User: How can a binder grip a site that combines an exposed strand edge, which needs hydrogen-bond partners, with a greasy helical patch bordered by charges? The target is a Saccharospirillum phosphatase, and the starting design is a 92-residue minibinder.

Target: MDSIRNFVQVTPNIGSAGQPRAEQLYLIVDHGYRHVINLGLSNHRDAVADEDRQLSELGVNYFHIPVPFDNPGPDQLRHFCLLMDLLRDEKVFVHCIMNYRASAFLYQYLTKLAGYDETRARSPVLDSWVLPSAWQALMSWTCQDIGLE

Starting design: GDDDDDDEDLEELERLASELNAMLRKNSKASYSALTKLIFQFLRAYMKLAKKLGVKGRASFDFPVNGNPSPFRLSIDLKDFEEIAKAKRRRR

Predicted structure:
Amino acid sequence: MDSIRNFVQVTPNIGSAGQPRAEQLYLIVDHGYRHVINLGLSNHRDAVADEDRQLSELGVNYFHIPVPFDNPGPDQLRHFCLLMDLLRDEKVFVHCIMNYRASAFLYQYLTKLAGYDETRARSPVLDSWVLPSAWQALMSWTCQDIGLE
Amino acid sequence: GDDDDDDEDLEELERLASELNAMLRKNSKASYSALTKLIFQFLRAYMKLAKKLGVKGRASFDFPVNGNPSPFRLSIDLKDFEEIAKAKRRRR
């Protein structure tokens, strides 16, 4: 897993990363992940065009919640949190392009629904990222802002 | 027993898929909250049946994008669930 772009094991059951290359998708299966959540946009040059088909052939469920980097919305975060909550007993791999979106979304899921304090929920990726204003706002959203009430 | 429960679970999953299709065709802002609720009812039913039957992942789910929502897309063949359930009954 460490060879996948910016990989961080956030919890024992949650891996986070940037975009895996197509030849790295087998690592996801080999490490016991059965679900992939992709937060990246399909039009990015590093996106794997048929990631859904390749993961399906490996026996992995694929969930695509495309998150515009410049304008993340509460609906995307709400869908992500509800999906992660549904999969709480499963091993889940969450990625985008660089692990910035994935790390911010996981922070919110962990603090809002999984009972983690802010220190334990904060991936080291977030420490190395100078958050743009839209992402500073997202990191401060409440359950009401997201629609988790 | 168990075989009857699997058929009922598959029928429920098929019913939820049909309701999703019908709601997506309406393409109404007034139904967005109902659409989200129905999506997660379907996902719960899907995960329950897949775990019960030992079906590995073969599904792809595309969620709508805020501000310019595409319809929810689901790529799954529910006949695989039916065939696996039938095969498990025959092996008993």
């Amino acid at each position: 897993m460490d060879s996948i772009r910016n990989f961080v094991q956030v919890t024992p059951n949650i891996g986070s990363a940037g975009q895996p290359r197509a030849e790295q998708l087998y690592l996801i299966v080999d490490h016991g992940y059965r679900h992939v959540i992709n937060l990246g946009l399909s039009n990015h040059r590093d996106a794997v065009a048929d990631e859904d088909r390749q993961l399906s052939e490996l026996g992995v469920n694929y969930f695509h919640i495309p998150v515009p980097f410049d304008n993340p919305g509460p609906d995307q975060l709400r869908h992500f949190c509800l999906l992660m909550d549904l999969l709480r007993d499963e091993k889940v791999f969450v990625h985008c392009i660089m692990n910035y979106r994935a790390s911010a979304f996981l922070y919110q899921y962990l603090t809002k629904l999984a009972g983690y304090d802010e220190t334990r929920a904060r991936s080291p990726v977030l420490d190395s990222w100078v958050l743009p204003s839209a992402w500073q706002a997202l990191m401060s959203w409440t359950c009401q802002d997201i629609g988790l009430e | 027993g168990d075989d009857d429960d699997d058929d009922e679970d598959l029928e429920e999953l098929e019913r939820l898929a049909s309701e999703l299709n019908a709601m997506l065709r309406k393409n109404s802002k007034a139904s967005y909250s109902a659409l989200t609720k129905l999506i997660f009812q379907f996902l719960r039913a899907y995960m329950k049946l897949a775990k019960k039957l030992g079906v590995k992942g073969r599904a792809s789910f595309d969620f709508p994008v805020n501000g310019n929502p595409s319809p929810f897309r689901l790529s799954i063949d529910l006949k695989d669930f039916e065939e696996i359930a039938k095969a498990k009954r025959r092996r008993r």

Model: Every structure and binding effect here is predicted, and none is measured. Initially, the binder's first strand pairs with the backbone of target Tyr62 and His64, while its second helix lays Phe40 and Met47 against a patch that includes target Leu82, Leu83 and Leu87.

User: What does Lys56Asp + Arg58Trp + Ser60Glu do to the binder?

Model: It ranks far lower, so the start remains the incumbent, the best design so far. Originally, Lys56 sits near the like-charged target Arg34, while Arg58 and Ser60 on the strand only graze the target. The variant has no reliable docked arrangement, so its contacts cannot explain the loss.

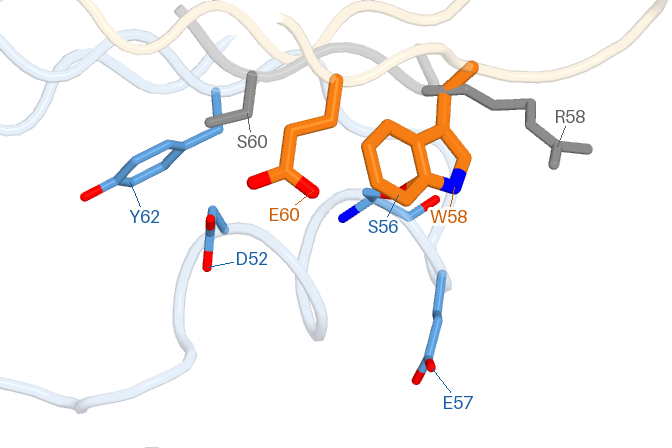
Arg58Trp + Ser60Glu near target Asp52, Ser56 and Tyr62, with old side chains gray, new ones orange and target residues blue. Each close-up shows one of several predicted models, with close polar atoms joined by dashes; the text counts only contacts that most of the models share.

User: And Met47Phe + Gly57Ala + Asn66Asp?

Model: Computed binding goes down sharply. Phe47 reaches more of the hydrophobic patch, but loop position 57 loses its backbone hydrogen bonds to target Gly59 and Val60, and position 66 leaves target Gln76. The loop may need glycine's flexibility, though that change is not isolated.

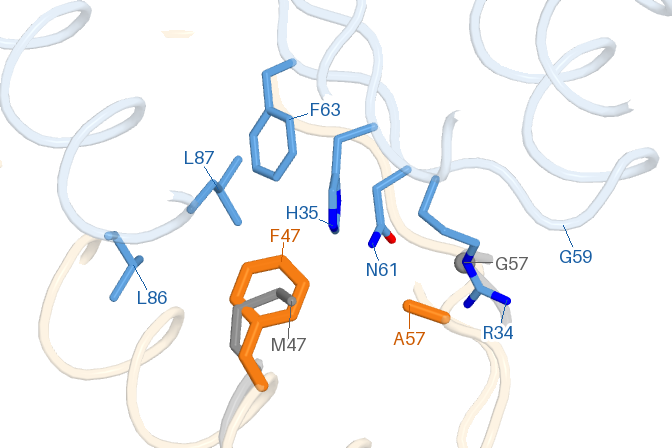
Met47Phe + Gly57Ala with target His35, Gly59, Phe63 and Leu87.

User: What about Ala59Val + Phe61Val + Val65Met?

Model: This variant ranks higher and becomes the incumbent. Both valines preserve the strand pairing, and Met65 rests against target Pro66, which Val65 only brushed. Binder Leu43 also meets target Phe63. Valine's preference for strands and methionine's reach may both contribute.

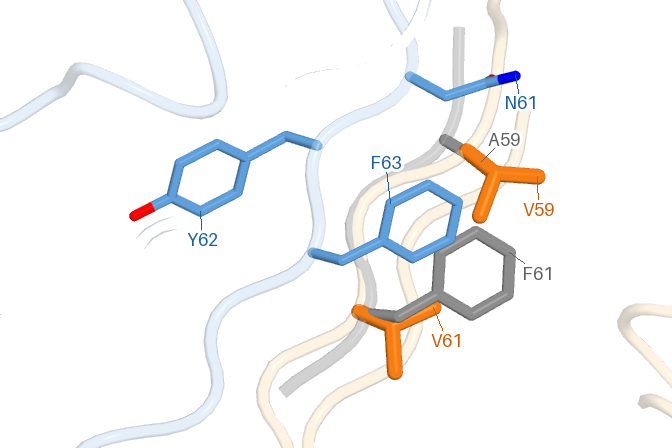
Ala59Val + Phe61Val beside target Asn61, Tyr62 and Phe63.

User: How does Phe40Ile + Lys56Gln fare?

Model: It is predicted to bind worse. Phe40 spans target His79, Leu82 and Leu83, whereas isoleucine retains only Leu82. Gln56 also loosens the loop's contact with target Gly59. Losing the ring's broad coverage is a plausible cause.

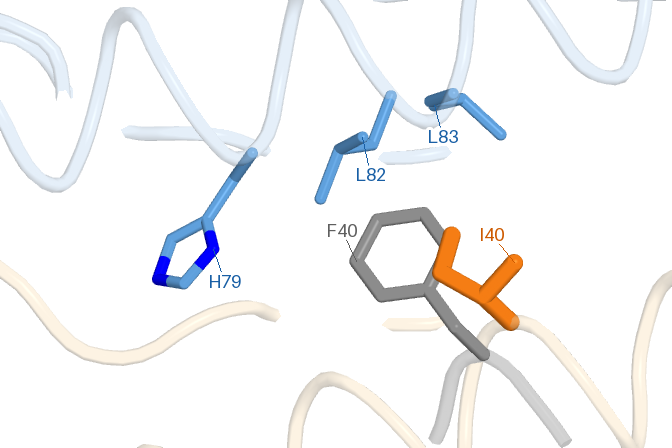
Phe40Ile against target His79, Leu82 and Leu83.

User: And Thr36Ile + Lys56Asn?

Model: Computed binding goes up, and both changes carry forward. Ile36 leans on target His79 as threonine did, but with a less polar surface. Lys56 lay against target Gly59; Asn56 instead touches target Arg34 and hydrogen-bonds to target Asn61. Removing a positive charge near that arginine may also help.

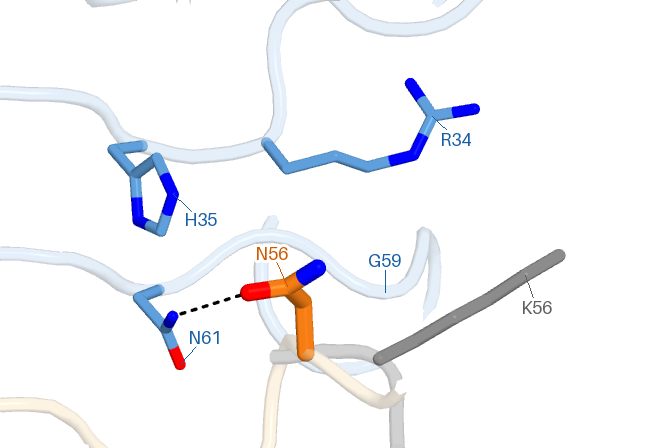
Lys56Asn among target Arg34, Gly59 and Asn61.

User: What happens with Met47Phe + Ala50Gly + Asp62His?

Model: The combination is predicted to be advantageous, making it the incumbent. Phe47 keeps methionine's contacts with target His35, Leu86 and Leu87, and trades target Glu90 for Phe63 and Leu83. His62 retains aspartate's hydrogen bond to target His64, adds one to target Asp52 and lies against target Tyr62. Position 50 makes no lasting contact either way. Fuller packing and the added bond may share the credit, and the earlier loss with Met47Phe probably reflects its companions or context.

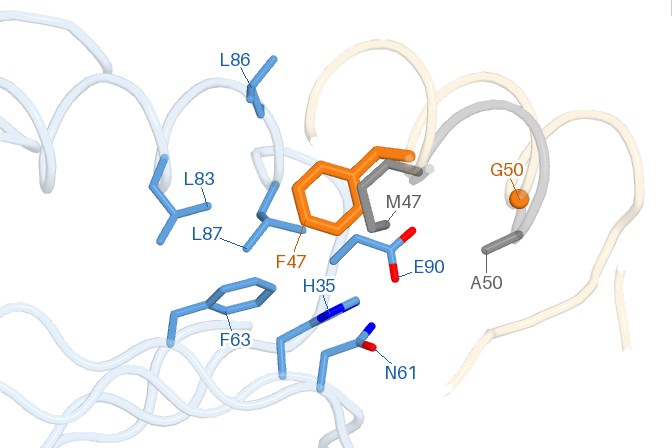
Met47Phe + Ala50Gly with target His35, Phe63, Leu83, Leu86 and Leu87.

User: What about Leu13Ile + Asn21Gln?

Model: It is predicted to be tolerated, ranking about level, and the incumbent stays. Neither position, both in the first helix, engages the target steadily before or after.

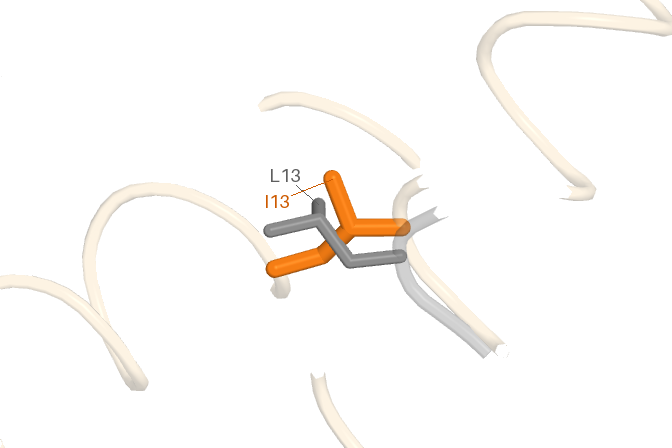
Leu13Ile, with no target residue near enough to draw.

User: And Arg58Leu + Ser60Ala?

Model: This pair ranks lower. In the incumbent, Arg58 hydrogen-bonds to the backbone of target Ser56, which leucine's side chain cannot do; Leu58 bonds through its own backbone to target Asn61 instead. Binder Asn56 also loses its bond to target Gly59. Ala60 touches target Tyr62 as serine did, so position 58 seems the likelier cause.

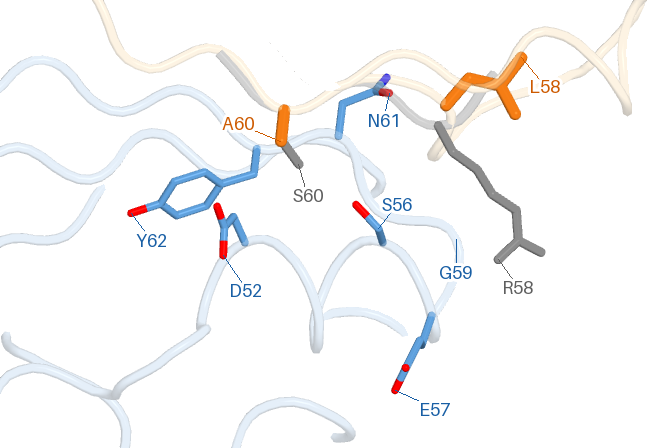
Arg58Leu + Ser60Ala near target Ser56, Asn61 and Tyr62.

User: How does Leu13Ile + Arg58Leu + Lys88Val compare?

Model: Predicted binding is worse. Leu58 settles against target Gly59, Val60 and Asn61 without arginine's bond, and binder Tyr32 and Tyr46 lose hydrogen bonds too. Positions 13 and 88 lie off the interface, which again suggests position 58.

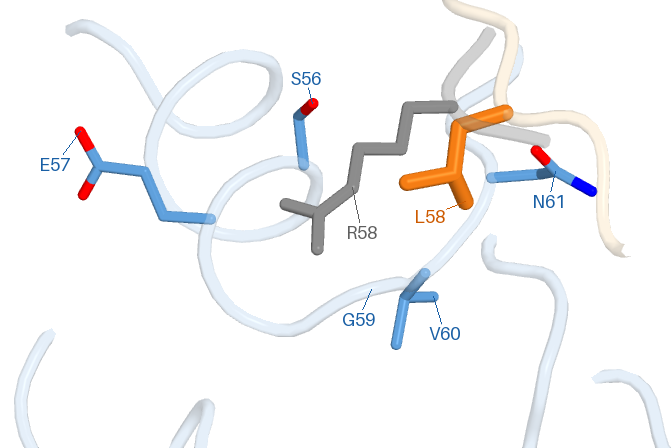
Arg58Leu beside target Ser56, Gly59, Val60 and Asn61.

User: What does Gly57Ala + Arg58Leu do?

Model: It ranks far below the incumbent. The bond to target Ser56 disappears, Leu58 rests on target Gly59, and binder Phe47 slips off target Leu83. Position 57 only skims the target with either residue, so any extra cost of alanine may lie in loop shape.

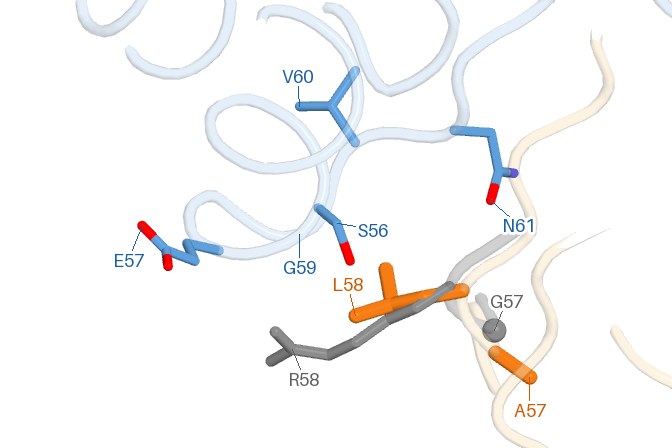
Gly57Ala + Arg58Leu near target Ser56, Gly59 and Asn61.

User: And Arg58Leu + Ser75Asp?

Model: Computed binding goes down. Position 58 again gives up its bond to target Ser56. On the second strand, Ser75 had no steady partner, but Asp75 brings a negative charge near target Asp52, where repulsion is likely.

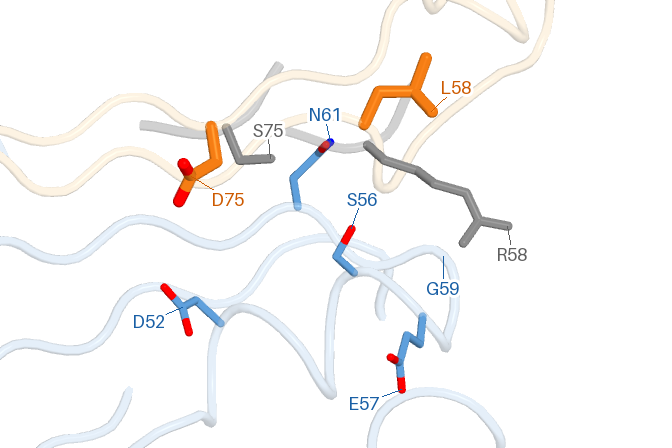
Arg58Leu + Ser75Asp with target Asp52, Ser56 and Asn61.

User: What about Arg58Leu + Ser60Ala + Arg91Asn?

Model: This variant is predicted to bind worse. Leu58 swaps the bond to target Ser56 for a backbone bond to target Asn61, while Ala60 stays on target Tyr62. Position 91 has no regular target contact in either form.

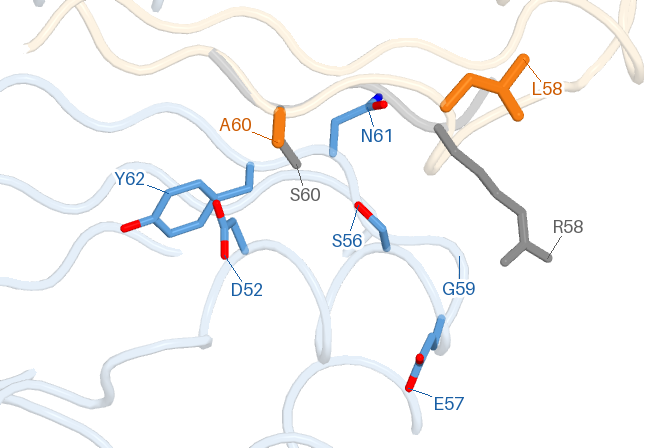
Arg58Leu + Ser60Ala alongside target Ser56, Gly59, Asn61 and Tyr62.

User: How does Leu43Ile + Arg58Pro fare?

Model: It is predicted to be damaging. On the helix, Ile43 adds target Leu83 and Leu86 to the existing contact with target Phe63, but binder Phe47 loses target Leu83. Pro58 touches target Ser56 and Gly59, yet cannot donate a hydrogen bond and may distort the strand.

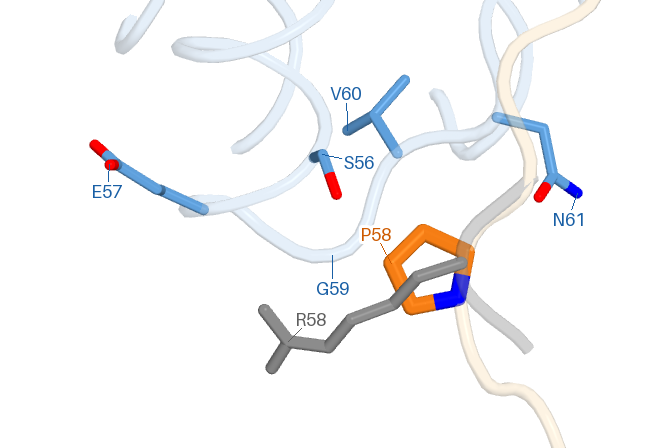
Arg58Pro beside target Ser56 and Gly59.

User: And Ala30Glu + Arg58Leu + Ser60Ala?

Model: It ranks lower. Leu58 loses arginine's bond and merely grazes target Asn61. Ala60 still meets target Tyr62, but binder His62 no longer does. Loop position 30 stays out of steady contact, so the strand changes are the likelier explanation.

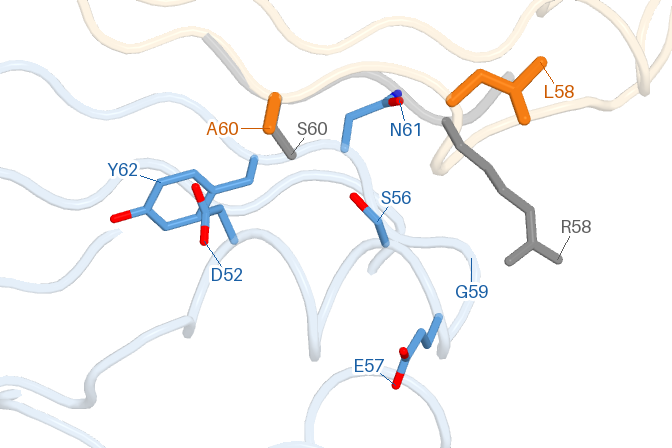
Arg58Leu + Ser60Ala with target Asp52, Ser56, Asn61 and Tyr62.

User: What happens with Tyr32Ile + Phe47Leu?

Model: Computed binding goes down. Ile32 cannot replace tyrosine's hydrogen bond to target Asp75. Leu47 keeps target Leu86 and Leu87 but misses target His35, Phe63 and Leu83, which the ring reached. Either loss could matter.

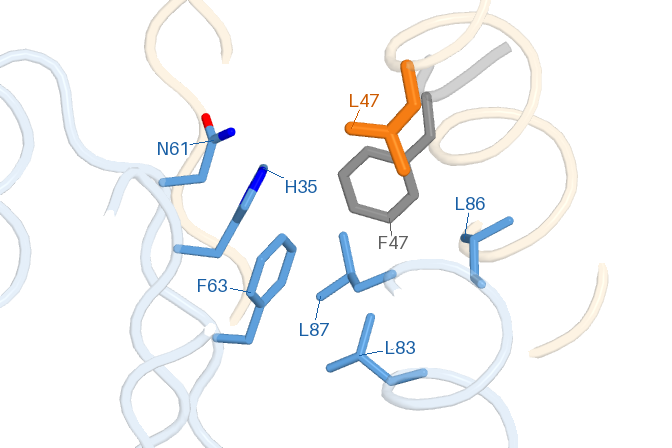
Phe47Leu against target His35, Phe63, Leu83, Leu86 and Leu87.

User: Which design is best overall, and what does this target want?

Model: The best carries Thr36Ile + Met47Phe + Ala50Gly + Lys56Asn + Ala59Val + Phe61Val + Asp62His + Val65Met. It is predicted to bind far better than the start, with a confidently modelled interface.

Final design: GDDDDDDEDLEELERLASELNAMLRKNSKASYSALIKLIFQFLRAYFKLGKKLGVNGRVSVHFPMNGNPSPFRLSIDLKDFEEIAKAKRRRR

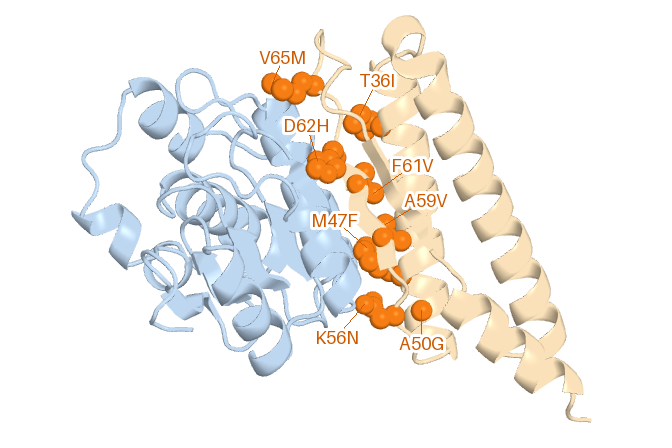
The final complex, target pale blue and binder pale orange, with side chains that differ from the start as orange spheres.

The predictions favor a binder strand paired with target Tyr62 and His64, with valines at binder positions 59 and 61 and a histidine at 62 bridging target Asp52 and His64. Alongside, they favor aromatic rings at binder 40 and 47 over the leucine patch, flanked by nonpolar Ile36, Leu43 and Met65. At the rim, they favor hydrogen-bonding side chains: Tyr32 for target Asp75, Tyr46 and Asn56 for target Asn61, and Arg58 for the backbone of target Ser56.

They disfavor alanine at binder 57, leucine, proline or tryptophan at 58, smaller aliphatic replacements for the rings at 40 and 47, and acidic side chains near target Asp52. Because the changes come in groups, each single-residue preference remains an inference.